Q: A lysine on a helix of bacterial NADH-quinone oxidoreductase, with a glutamate a turn away on either side, meets both chains of an antibody Fv.

The target is: MPAPETAMMINVDAPKAAETCLKLRESGFSVLTMLTAKCKDDGFEMVYMLDNWETRERVFVFAFLSAHDPKIRSLTPDWEAADWLEREVYDMFGITFEGHPNLKRIITPENFTGHPLRKDFTDTD

The starting Fv is: VH: EVQLVESGGGLVQPGGSLRLSCATSGYTKTHHNIHWMRQAPGKGLEWVAGIGYPNGKPSHNQRFMDRFTISVDKSTSTAYMQMNSLRAEDTAVYYCARSSFVIVDGTLVLYWVWGQGTLVTVSS VL: DIQMTQSPSSLSASVGDRVTITCRASQDLDFDLNWYQQKPGKAPKLLIYYSDTLQSGVPSRFSGSGSGTDYTLTISSLQPEDFATYYCQQEDIPTSTFGQGTKVEIK

How should I read the comparisons?

A: Structures and outcomes alike come from computation, with no assay behind them. Binder residues are marked HC or LC for heavy or light chain, numbered sequentially along each; unmarked residues are the target's. The parent is the best design so far.

Q: Take H to Q at HC position 31, F to E at HC position 101 and D to I at LC position 32. HC H31 rests against S27 and G28, HC F101 contacts K23 and S27, and LC D32 forms a salt bridge with K23. How does this variant compare?

A: It is predicted to bind more weakly than the parent. No reliable pose emerges, so the cause is open, though two partners of K23 change at once.

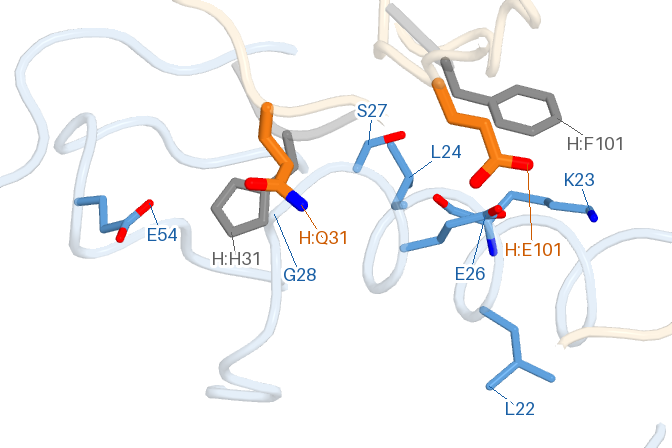
HC H31 to Q and HC F101 to E on the parent's pose near K23 and S27, with old side chains gray, new ones orange and target residues blue. Only one of the repeated predictions is pictured each time, with dashes for its possible hydrogen bonds; a bond that most other predictions lack is treated as absent in the text.

Q: LC F31 lies against P15 and K16. Is F to Y at LC position 31 stronger or weaker?

A: Weaker, in the prediction. Its placement is uncertain, but the added hydroxyl may suit this nonpolar contact poorly.

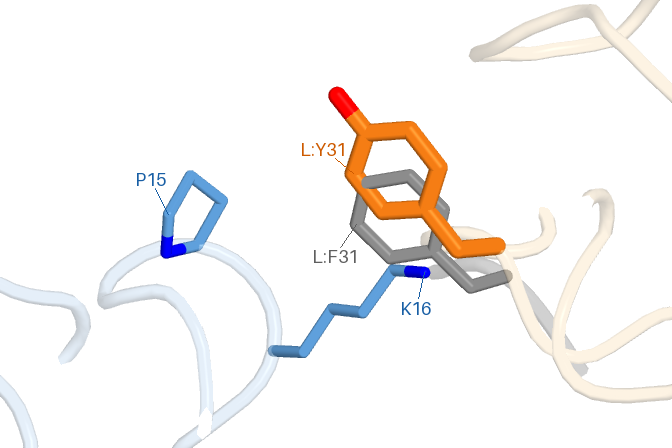
LC F31 to Y beside P15 and K16.

Q: Does E to Y at LC position 91, which only grazes K23, improve binding?

A: No, computed binding is worse. That faint contact explains little; added bulk or lost negative charge could be responsible.

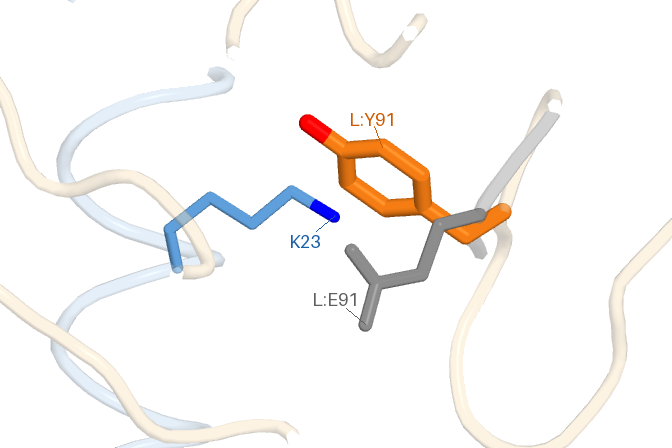
LC E91 to Y near K23, on the parent's pose.

Q: Describe I to R at HC position 103, D to T at LC position 30 and D to N at LC position 32. HC I103 nestles among M8, L24 and V59, while the aspartates pair with R73 and K23, respectively.

A: Modelled binding is weaker, with no dependable structure. Putting a charge into a hydrophobic patch is a plausible cost, though that mutation isn't isolated.

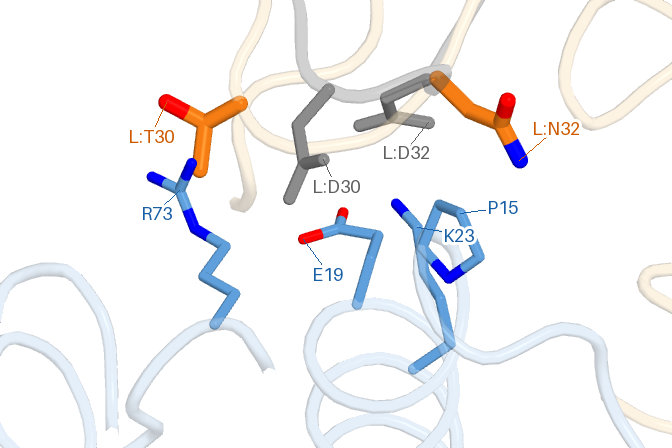
LC D30 to T and LC D32 to N near E19, K23 and R73, on the parent's pose.

Q: Consider F to E at HC position 101, F to Q at LC position 31 and I to R at LC position 93. The rings cover K23 and the P15–K16 pair, and LC I93 touches E26. Stronger or weaker?

A: Weaker, as predicted. The new contacts are unresolved, but replacing three nonpolar side chains with polar ones probably sacrifices packing.

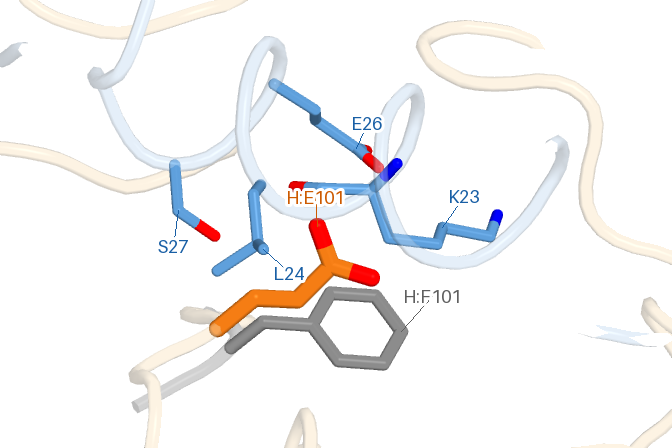
HC F101 to E near K23, E26 and S27, on the parent's pose.

Q: Does it help to combine H to T at HC position 31, D to W at LC position 32 and Y to H at LC position 50? The first two contact S27 and K23, respectively; LC Y50 lies along K16 and E19 and hydrogen-bonds to K16 and T20.

A: No, expected binding falls. Without a trustworthy pose, the three effects can't be separated.

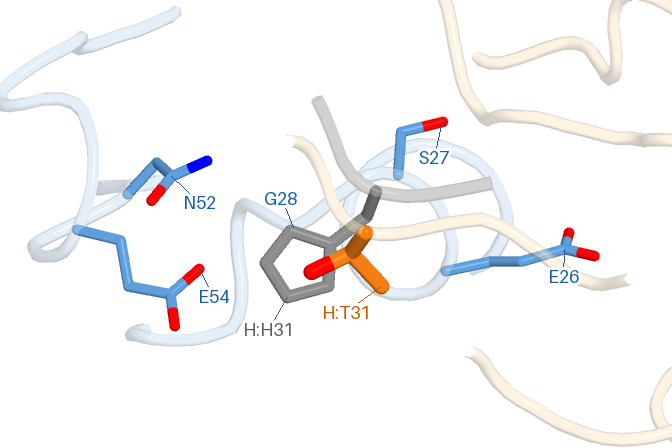
HC H31 to T near S27, G28 and E54, on the parent's pose.

Q: How about F to V at LC position 31, S to T at LC position 51 and I to T at LC position 93? LC F31 meets P15 and K16, LC S51 has no steady partner, and LC I93 meets E26.

A: This variant is predicted to bind less tightly. Its geometry is unsettled, though the smaller side chains at LC positions 31 and 93 may cover less of the target.

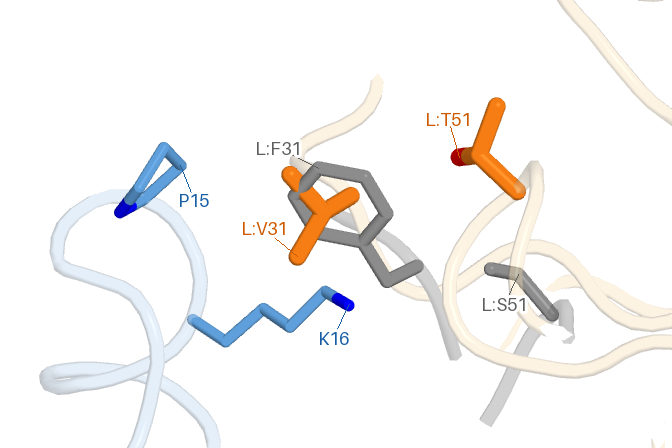
LC F31 to V and LC S51 to T near P15 and K16.

Q: LC D32 pairs with K23 but sits near the like charge of E19. Is D to N at LC position 32, alone, stronger or weaker?

A: Neither: predicted binding is about on par, so the parent stays. LC N32 hydrogen-bonds to both residues and rests against E19, while HC L108 gains contact with K23. Relief from repulsion may offset the lost salt bridge.

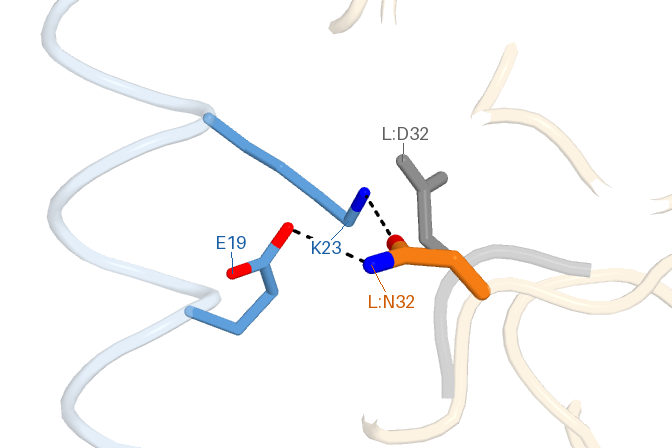
LC D32 to N beside E19 and K23.

Q: Does F to W at LC position 31, enlarging the ring against P15 and K16, improve binding?

A: No, it binds worse in the model. No clear pose results, but tryptophan may be too bulky here.

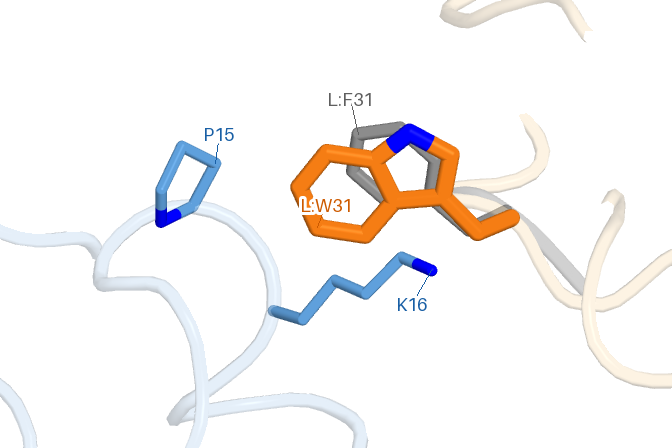
LC F31 to W near P15 and K16, on the parent's pose.

Q: Describe F to R at HC position 101, G to N at HC position 106 and E to D at LC position 91. HC F101 leans on K23, HC G106 skims M9, I10 and N11, and LC E91 brushes K23.

A: It is predicted to bind more tightly and becomes the parent. HC R101 stays against K23 despite their like charges and forms a salt bridge with E26. HC N106 contacts M9 and makes a backbone-to-backbone hydrogen bond with N11, HC L108 reaches I10, and LC D91 remains marginal. Either the salt bridge or the added contact with the target's strand could explain the gain.

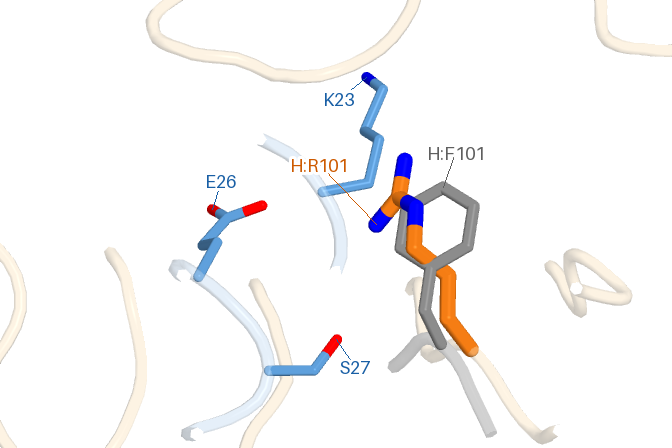
HC F101 to R near K23, E26 and S27.

Q: Take H to R at HC position 31, N to K at HC position 106 and D to L at LC position 32. HC H31 contacts S27 and G28, HC N106 meets M9 and N11, and LC D32 touches E19 and K23. Stronger or weaker?

A: Far weaker, by prediction, with no reliable pose. Leucine cannot hydrogen-bond to the charged pair through its side chain, but the two long, positive side chains may also interfere.

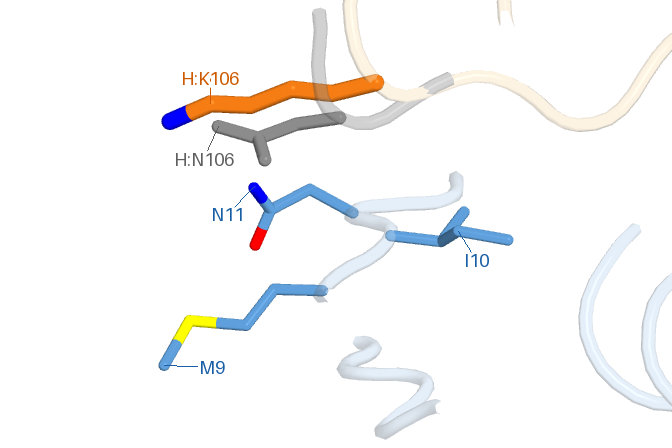
HC N106 to K near M9, I10 and N11, on the parent's pose.

Q: Does binding improve with T to E at HC position 107, D to Q at LC position 30 and D to S at LC position 32? HC T107 grazes I10; the aspartates pair with R73 and K23, both close to E19.

A: Yes, predicted binding goes up, and all three mutations carry forward. LC Q30 lies against E19 and R73, hydrogen-bonding to R73, and LC S32 hydrogen-bonds to E19 and K23. LC Y50 gains contact with K23, while HC E107 hardly meets the target. Removing negative charge near E19 while keeping polar contacts probably helps, though no mutation earns the credit alone.

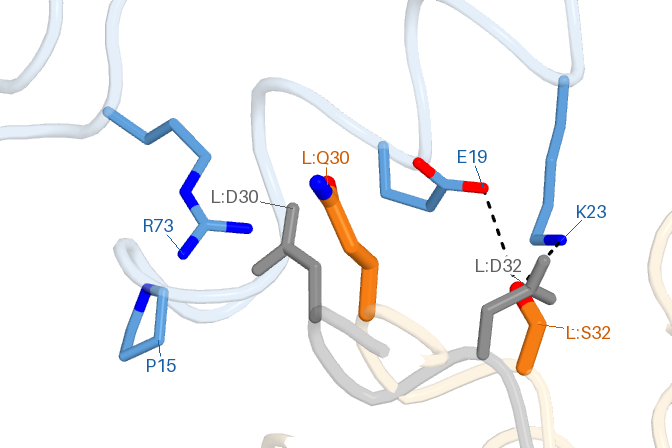
LC D30 to Q and LC D32 to S near E19, K23 and R73.

Q: In this parent, HC R101 touches K23 but no longer shows the E26 salt bridge. How does R to W at HC position 101 compare?

A: Modelled binding is tighter, making this the new parent. HC W101 lies against K23 and its backbone hydrogen-bonds to S27, although LC I93 loses contact with E26. A broad, neutral ring likely covers the lysine's hydrocarbon stem without repelling its charge.

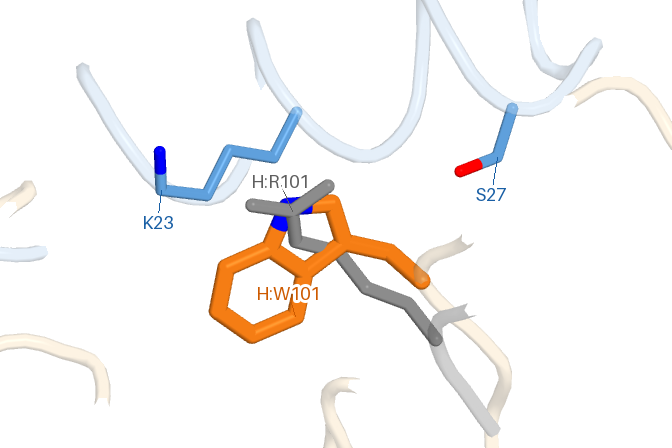
HC R101 to W beside K23 and S27.

Q: Consider Q to I at LC position 30, S to L at LC position 51 and T to K at LC position 53. LC Q30 engages E19 and R73; the others just brush K16. Stronger or weaker?

A: Much weaker, computationally, and the pose is uncertain. Losing the R73 hydrogen bond or placing a positive charge near K16 could contribute.

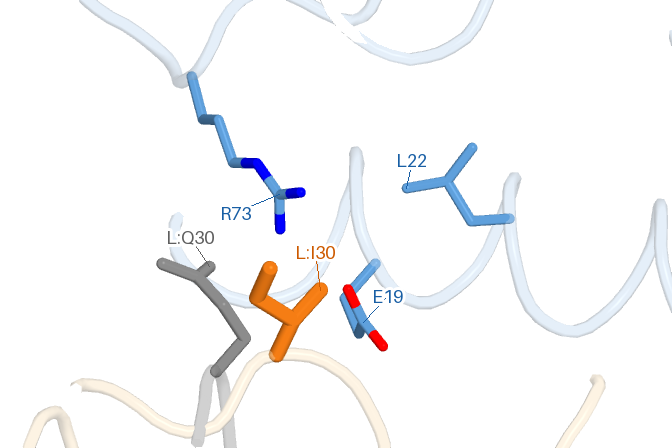
LC Q30 to I near E19 and R73, on the parent's pose.

Q: LC Y50 spans K16, E19 and K23, with hydrogen bonds to K16 and T20. Does Y to D at LC position 50 help?

A: No, predicted binding is far worse. The new contacts are unclear, but aspartate is probably too short to span this helix face and brings negative charge toward E19.

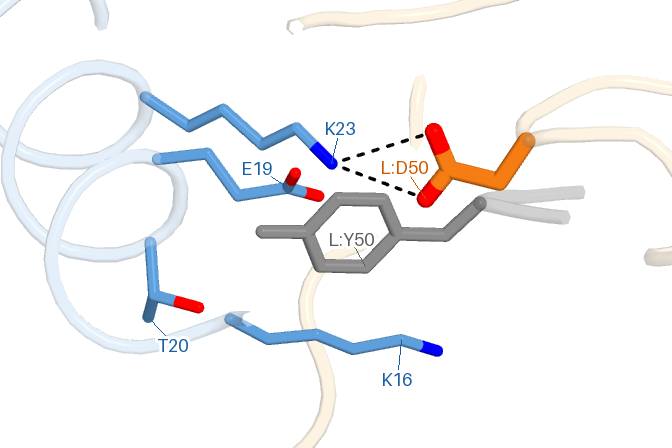
LC Y50 to D near K16, E19, T20 and K23.

Q: Describe N to P at HC position 106, Y to V at LC position 50 and S to G at LC position 51. HC N106 touches M9, LC Y50 covers the helix, and LC S51 skims K16.

A: It is expected to bind far more weakly, with no settled pose. Losing the tyrosine is a likely cause, given the previous variant, though proline and glycine could also reshape their loops.

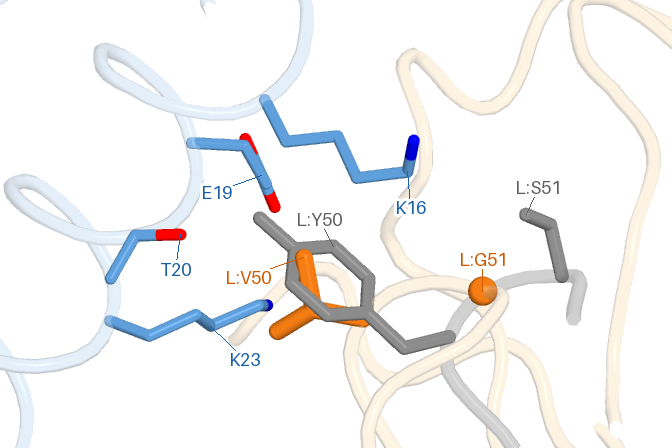
LC Y50 to V and LC S51 to G near K16, E19, T20 and K23.

Q: Is F to Q at LC position 31, alone, stronger or weaker? The ring still rests on P15 and K16.

A: Far weaker, according to the model, and it can't be placed reliably. Alongside the tyrosine and tryptophan results, this suggests the spot needs both phenylalanine's size and its nonpolar surface.

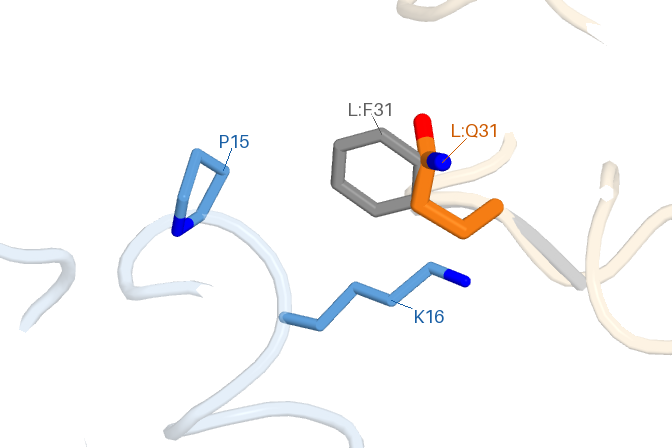
LC F31 to Q beside P15 and K16.

Q: Which design comes out best overall?

A: The variant that introduces HC W101, which also carries HC N106, HC E107, LC Q30, LC S32 and LC D91. It is predicted to bind far better than the start, with a confidently modelled interface.

Its sequence is: VH: EVQLVESGGGLVQPGGSLRLSCATSGYTKTHHNIHWMRQAPGKGLEWVAGIGYPNGKPSHNQRFMDRFTISVDKSTSTAYMQMNSLRAEDTAVYYCARSSWVIVDNELVLYWVWGQGTLVTVSS VL: DIQMTQSPSSLSASVGDRVTITCRASQDLQFSLNWYQQKPGKAPKLLIYYSDTLQSGVPSRFSGSGSGTDYTLTISSLQPEDFATYYCQQDDIPTSTFGQGTKVEIK

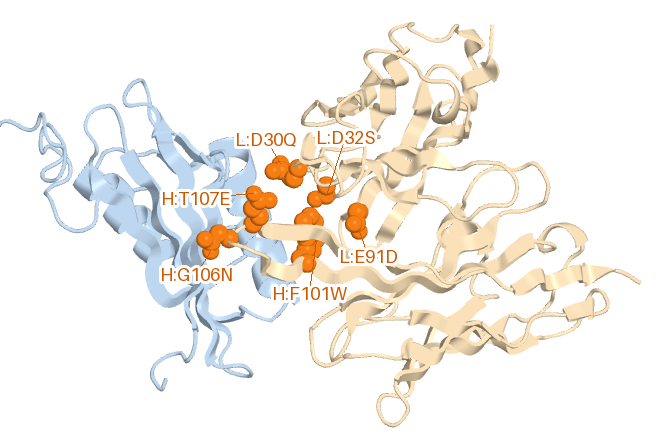
The whole final complex, with the target pale blue, the binder pale orange and side chains that differ from the start as orange spheres.

Q: What does this target want from a binder?

A: The predictions favor aromatic rings along its helix: LC F31 on P15 and K16, LC Y50 hydrogen-bonded to T20, and HC W101 over K23. Near E19, they favor neutral polar side chains, with LC Q30 reaching R73 and LC S32 bridging E19 and K23, though these arrive together.

The modelled interface also keeps hydrophobic HC I103 and HC L108 against L24, HC N106 on M9, HC H31 by S27 and E54, and LC D52 paired with K16; none of these is varied alone.

The clearest things to avoid are replacing LC F31, even with another ring, and putting aspartate at LC position 50. Tyrosine at LC position 91 is also disfavored, while hydrophobic residues at LC positions 30 and 32 appear only in combinations, all of which fare worse.